Target, bacteriohemerythrin from a Burkholderiaceae bacterium: MTHFVWTNNLNTGQPFIDEDHRKLVSMINTFHEFIEQGKGRDVTGKVLDNLITYYNVHFAREEMEMQRISYPLLEEHKQEHAGFIEEVTMLKKNFDSGATVNPVNVAHLLNDWLRNHIVKVDTKLAAALKAAK

Starting nanobody: DVQLVESGGGLVQAGGSLGLSCAASGTIGDRYPMGWYRQAPGKQREMVATSFRSGLTTYADSAKGRFTISRDNAKNTVYLQMNSLKPEDTAVYYCNYVKYSSGRGPYNYWGQGTQVTVSS

In silico complex, binder last:
């Protein structure tokens, strides 16, 4: 099973960030469950739509907080967000045009990006938010 | 800036095979989808295959099972192996690289194209 396993190093200590991340993990793991049932191809398009929508909401919350505290790494962090949204949007466009997409590989992309983003990027924001109190 | 250099096009008999390559140079980020598009006379340019940074690939239905995209990250090069070619595959094939930028939409870089002609 390639489910996203929550580990303690993903907890940033900021409640809204951690809550949003757990919801994203739940959505990704629901996709894994459909893949295990042999339904991955049927649901990939809807999963991508739902994830794009929720990621945009989550990123907007993070970016609002970055702006509120004049976060020094705001532009770098926004570039991480924009790059991901554009990549998933391109994948969705290819899928909608009839391209063959392997659902297992889509799920791996989603797992890897979210874990790396939390560990490398969101932890810095969470620390800055704590310091700004 | 990014430059794309394509090679491998040519004339091939139906049923044959042809390999294309495209080397990207310049400032390349690790978030760089690369792919192949094609344009036949009188038609719009269409996606053939895309390789995402994670190793995820996508293929047009017309290419599925016959074409394989691969990449060499050390050389920033993407390849398209085309097998079981048909006259309908005749087109100019273009390499594509997508650069992301905060606050702007994605920017697409294109090669000059390489002609593939499949004779019966």

The site lay on the target's helices from Gln79 to Trp113, including the loop around Thr100, and mixed greasy side chains (Met90, Leu91, Leu109) with acidic ones (Glu86, Glu87). The nanobody met it mainly through its CDR2 and CDR3 loops. Numbering is sequential along each chain and follows no antibody scheme.

Structures and outcomes alike were computed rather than measured, each effect resting on a model's score for the interface. The starting nanobody served as the first working design.

## Positions 31 and 102

The first mutant carried glutamine in place of Arg31, a CDR1 residue grazing the target's Gln79 and Glu80, and methionine in place of Ser102, which lay against Gln79 from CDR3. It scored below the working design and was dropped. The model could not place it reliably, though losing a positive charge near a glutamate may have mattered.

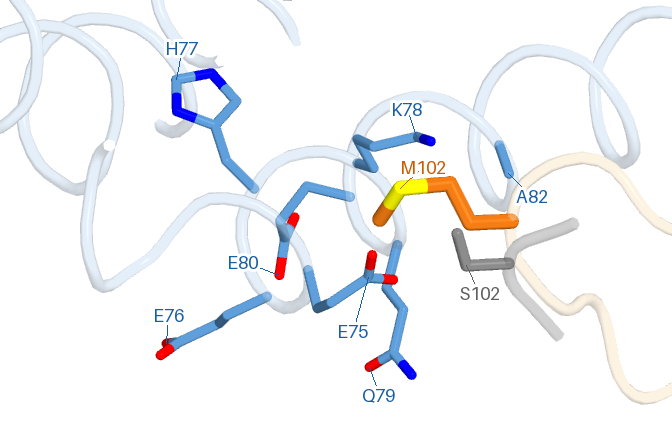
Methionine in place of Ser102, overlaid on the earlier pose near the target's Gln79 and Glu80, with the old side chain gray, the new one orange and target residues blue. Here and below, any dashes link polar atoms that lie close in one sampled model; the description keeps to bonds found in a majority of the models.

## Positions 33 and 101

Valine went in place of Pro33, which rested on the target's Met90, and isoleucine in place of Ser101, which brushed its Ala82. The pair was predicted to be harmful, and the binding geometry was uncertain. Both new residues branch close to the backbone, which may have disturbed the loops.

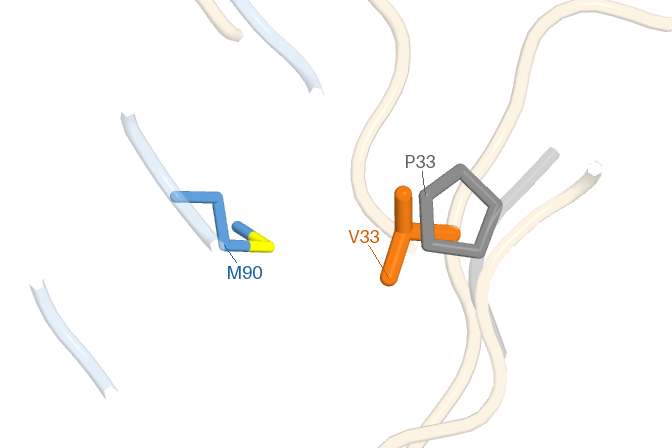
Valine in place of Pro33, beside the target's Met90.

## Positions 54 and 96

This mutant had threonine in place of Ser54, a CDR2 contact for the target's Leu109, and glycine in place of Asn96, at the fringe of its Met90. It scored below the working design. With no dependable complex to inspect, neither mutation could be singled out.

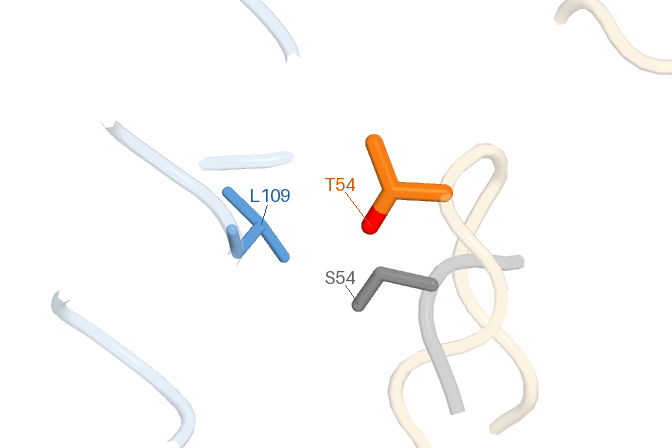
Threonine in place of Ser54, beside the target's Leu109.

## Positions 50 and 102

Serine was put in place of Thr50, which hydrogen-bonded to the target's Asn94, and aspartate in place of Ser102, beside its Gln79. The prediction was that together they were harmful, and the pose was unsettled. Serine kept a hydroxyl, but aspartate brought negative charge toward an already acidic helix, a possible liability.

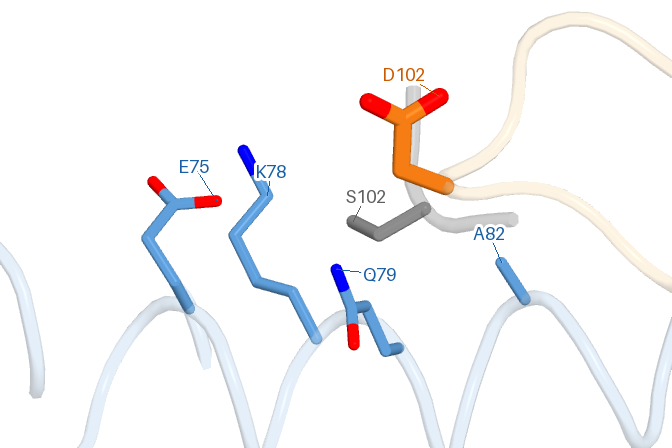
Aspartate in place of Ser102, near the target's Lys78 and Gln79.

## Positions 33 and 100

Alanine in place of Pro33, the partner of the target's Met90, came with glycine in place of Tyr100, whose ring lay across the target's Gly83, Glu86 and Glu87. The mutant scored below the working design and could not be positioned with confidence. A glycine in a helix leaves a flat patch for a ring to cover, and removing that cover was plausibly costly.

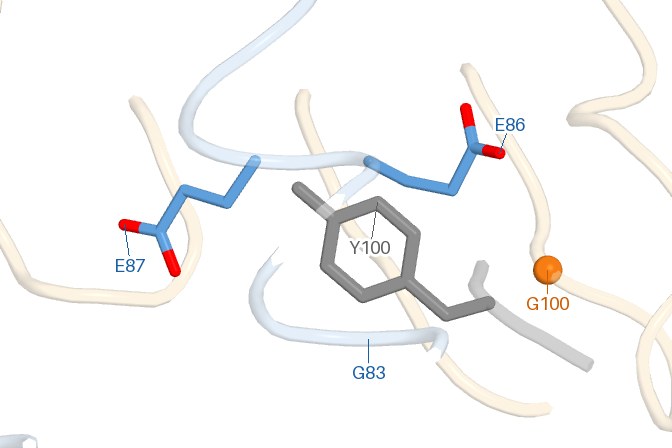
Glycine in place of Tyr100, opposite the target's Gly83, Glu86 and Glu87.

## Positions 50 and 59

Arginine stood in place of Thr50, the hydrogen-bond partner of the target's Asn94, and serine in place of Tyr59, whose backbone bonded to that of the target's Thr100. These mutations were predicted to be harmful, with no trustworthy arrangement of the chains. Serine could in principle keep a backbone bond, whereas the long arginine may have lacked room.

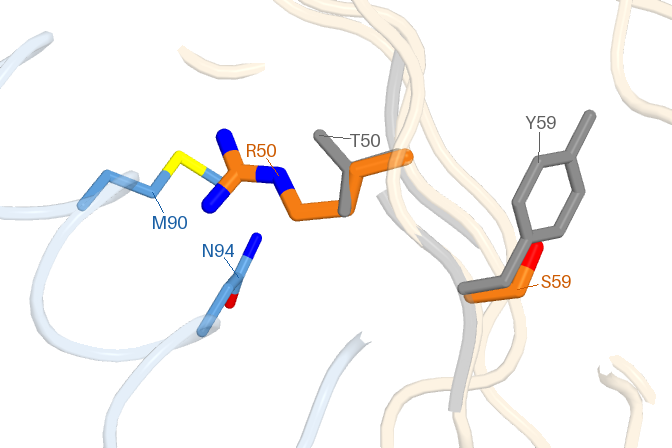
Arginine in place of Thr50 and serine in place of Tyr59, overlaid on the earlier pose near the target's Met90 and Asn94.

## Positions 56 and 57

Phenylalanine was placed in CDR2 in place of Leu56, which nestled among the target's Leu91, Asn105 and Val106, along with tyrosine in place of Thr57, which skimmed its Thr100. The result scored below the working design. Its placement was doubtful, so crowding by the adjacent rings remained only a guess.

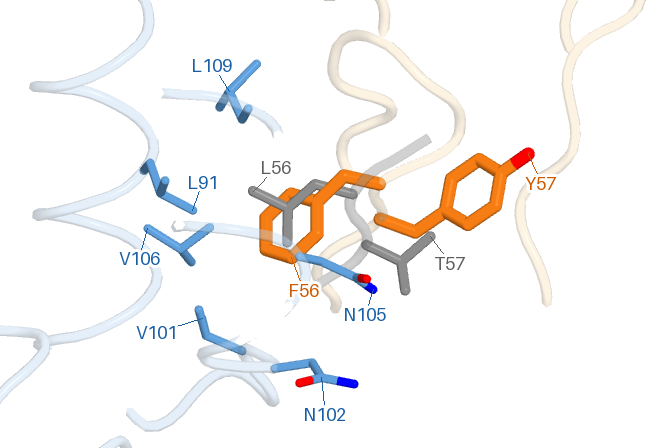
Phenylalanine in place of Leu56 and tyrosine in place of Thr57, near the target's Leu91, Asn105 and Val106.

## Position 96

The sole mutation was tyrosine in place of Asn96, a CDR3 residue only just reaching the target's Met90. It was predicted to be harmful, and no convincing complex emerged. So light a contact did not explain the loss; the asparagine may have helped shape the nanobody itself.

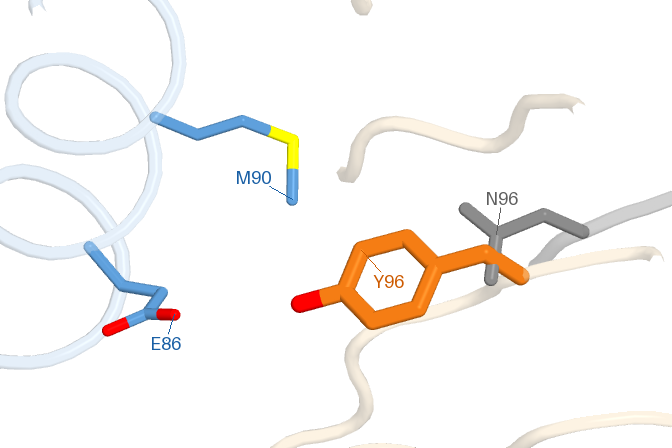
Tyrosine in place of Asn96, near the target's Glu86 and Met90.

## Positions 33 and 54

Glycine in place of Pro33 was paired with leucine in place of Ser54, altering the contacts with the target's Met90 and Leu109, respectively. This mutant scored below the working design, its pose unresolved. Exchanging rigid proline for flexible glycine could have loosened CDR1, masking any effect of the leucine.

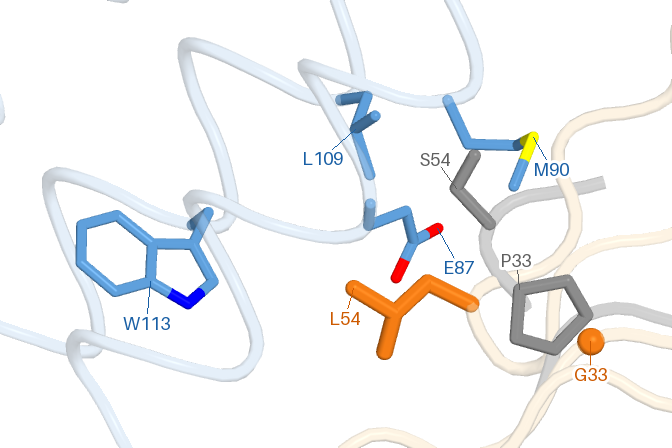
Glycine in place of Pro33 and leucine in place of Ser54, near the target's Met90, Leu109 and Trp113.

## Positions 100 and 106

Glycine in place of Tyr100, the ring over the target's Gly83, Glu86 and Glu87, now accompanied leucine in place of Pro106, which also leaned on Glu86. The combination was predicted to be harmful, and the model found no secure fit. CDR3 had given up both a broad contact and a backbone restraint, either of which might have mattered.

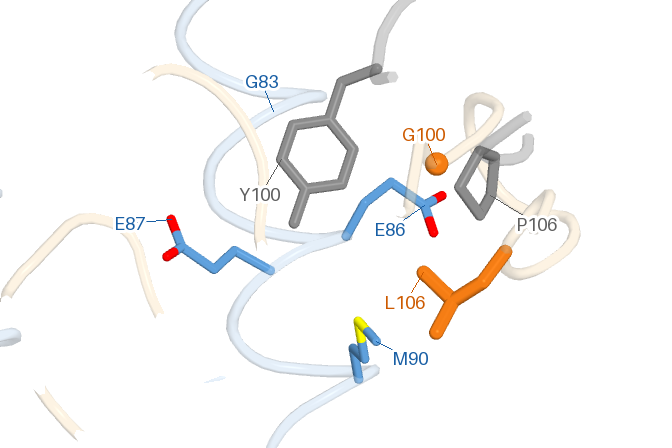
Glycine in place of Tyr100 and leucine in place of Pro106, overlaid on the earlier pose near the target's Gly83, Glu86 and Glu87.

## Positions 33 and 54 again

Methionine went in place of Pro33, against the target's Met90, and proline in place of Ser54, against its Leu109. The mutant scored below the working design, without a reliable geometry. Replacements for Pro33, small or large, had all fared poorly, hinting that its ring mattered, though none was tested alone.

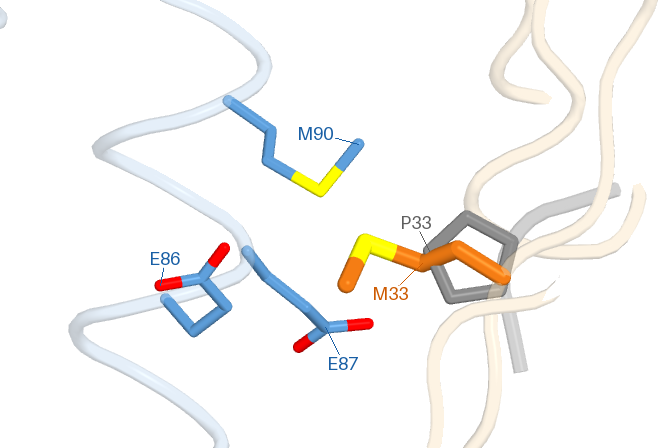
Methionine in place of Pro33, near the target's Glu86, Glu87 and Met90.

## Position 53

Tyrosine was introduced in place of Arg53, a CDR2 residue in faint contact with the target's Glu87 and Trp113. This was predicted to be harmful and left the pose in doubt. The arginine's charge may have complemented the glutamate even without close contact.

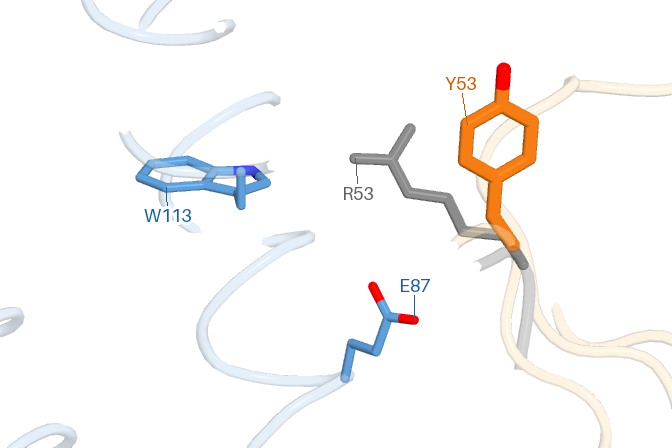
Tyrosine in place of Arg53, near the target's Glu87 and Trp113.

## Position 54

This mutant had only phenylalanine in place of Ser54, the small residue against the target's Leu109. It scored far above the working design and took over that role. The ring kept the Leu109 contact and extended to the target's Asp112 and Trp113, probably covering nonpolar surface that serine had left exposed.

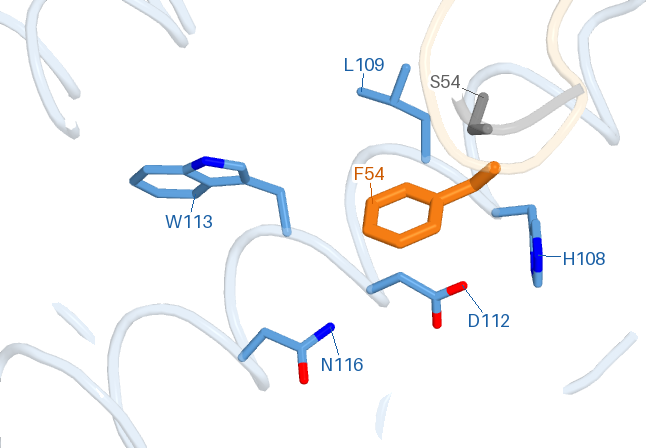
Phenylalanine in place of Ser54, among the target's Leu109, Asp112 and Trp113.

## Position 32

Tryptophan was tried in place of Tyr32, a CDR1 residue glancing off the target's Gln79. It was predicted to be harmful and was not kept. The larger ring settled against the target's Gly83, a new contact that did not account for the decline.

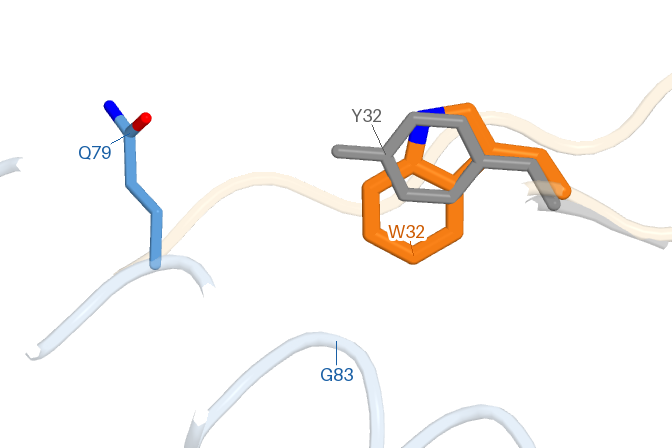
Tryptophan in place of Tyr32, near the target's Gln79 and Gly83.

## Positions 58 and 100

Alanine went in place of Thr58, which hydrogen-bonded to the target's Asn94 and pressed against it and Val101. Phenylalanine went in place of Tyr100, which covered the target's Gly83 and Glu86 and bonded through its backbone to Gln79. The pair was predicted to be helpful, and both entered the working design.

Ala58 kept only light contacts, while Phe100 lay across the target's Gly83, Glu86, Glu87 and Met90 without the Gln79 bond. The binder's Gly55 gained a backbone hydrogen bond to the target's Asn105. Meanwhile the binder's Thr50 lost its bond to Asn94, and its Phe52 and Arg53 lost, respectively, a contact and a backbone bond with Glu87. A ring without a hydroxyl may have sat better beside methionine, but the gain could not be assigned to either mutation.

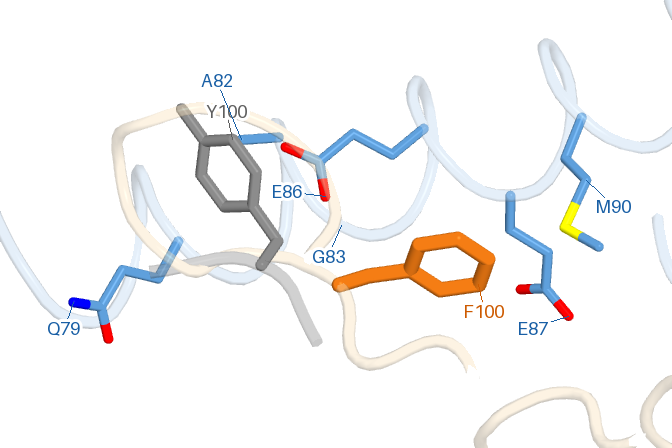
Phenylalanine in place of Tyr100, over the target's Gly83, Glu86, Glu87 and Met90.

## Positions 54 and 57

Serine returned in place of Phe54, which by now touched the target's His108, Leu109 and Asp112. With it came leucine in place of Thr57, at the edge of the target's Thr100, Val101 and Asn102. The mutant scored above the working design and succeeded it.

Ser54 touched Leu109 and hydrogen-bonded to Asp112, while Leu57 remained peripheral. The binder's Arg53 came to rest against the target's Glu87, and its Lys64 was no longer close to the like-charged Arg41 of the target. Position 54 apparently could serve through either a ring or a hydrogen bond, depending on its surroundings, although serine's share of this gain was not isolated.

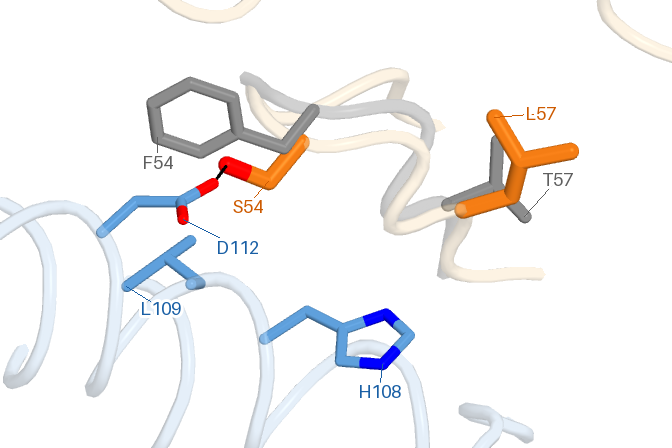
Serine in place of Phe54 and leucine in place of Thr57, with the target's His108, Leu109 and Asp112.

## Position 53 again

Tyrosine was again put in place of Arg53, which now formed a salt bridge with the target's Glu87 and lay along its Leu109. The mutant scored far below the working design and was discarded.

The tyrosine scarcely reached Glu87. The binder also lost the salt bridge from Arg31 to the target's Glu80 and the hydrogen bonds from Ser54 to Asp112 and Gly55 to Asn105, though its Gly105 gained a backbone bond to Glu86. The charge pair at position 53 probably steadied the wider interface.

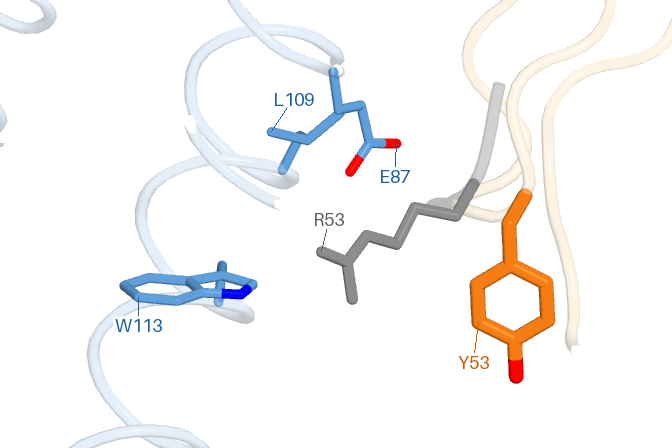
Tyrosine in place of Arg53, near the target's Glu87, Leu109 and Trp113.

## Positions 56 and 101

Isoleucine stood in place of Leu56, which fitted among the target's Leu91, Asn105, Val106 and Leu109. Glycine stood in place of Ser101, which touched the target's Gln79, hydrogen-bonded to its backbone, and used its own backbone to bond to Glu86. The mutations were predicted to be harmful and were left behind.

Ile56 retained only Asn105 and Leu109, and Gly101 only the Glu86 bond. The binder's Gly105 gained a backbone bond to Glu86, but its Arg31 lost the salt bridge, and its Ser54 lost both Leu109 and Asp112. Poorer filling by the differently branched isoleucine and the missing serine hydroxyl were both plausible causes.

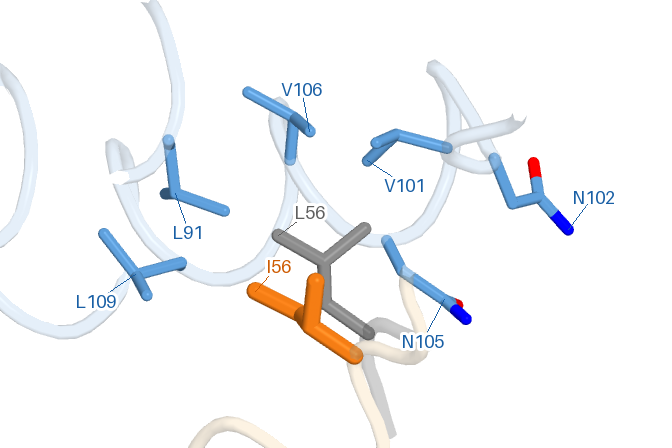
Isoleucine in place of Leu56, among the target's Leu91, Asn105, Val106 and Leu109.

## The resulting design

The best design overall was: DVQLVESGGGLVQAGGSLGLSCAASGTIGDRYPMGWYRQAPGKQREMVATSFRSGLLAYADSAKGRFTISRDNAKNTVYLQMNSLKPEDTAVYYCNYVKFSSGRGPYNYWGQGTQVTVSS

It carried leucine in place of Thr57, alanine in place of Thr58 and phenylalanine in place of Tyr100, with position 54 back at serine. It scored far above the start, and its interface was predicted with confidence.

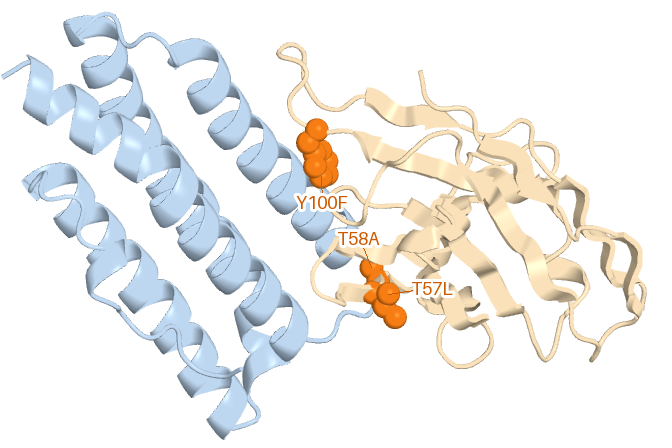
The whole final complex, with the target pale blue, the binder pale orange and side chains that differ from the start as orange spheres.

## What the target asked of a binder

The predictions favored a nonpolar center. The binder's Pro33, Phe52, Val98 and Phe100 gathered around the target's Met90, with the Phe100 ring also covering Gly83, while the binder's Leu56 filled the space among Leu91, Val106 and Leu109.

Around that center they favored polar partners for the target's acids: the binder's Arg53 for Glu87, Arg31 for Glu80 and Ser54 for Asp112, although phenylalanine at 54 had also served well. The binder's Ser101 held the target's Gln79 and Glu86, and the backbones of its Gly55 and Tyr59 secured Asn105 and Thr100. Hydrogen bonds to the target's Asn94 appeared dispensable.

The clearest things to avoid were tyrosine at binder position 53 or 96 and tryptophan at 32, each predicted to be harmful alone. Paired mutations argued more tentatively against replacing Pro33 or Leu56, or reducing position 100 or 101 to glycine.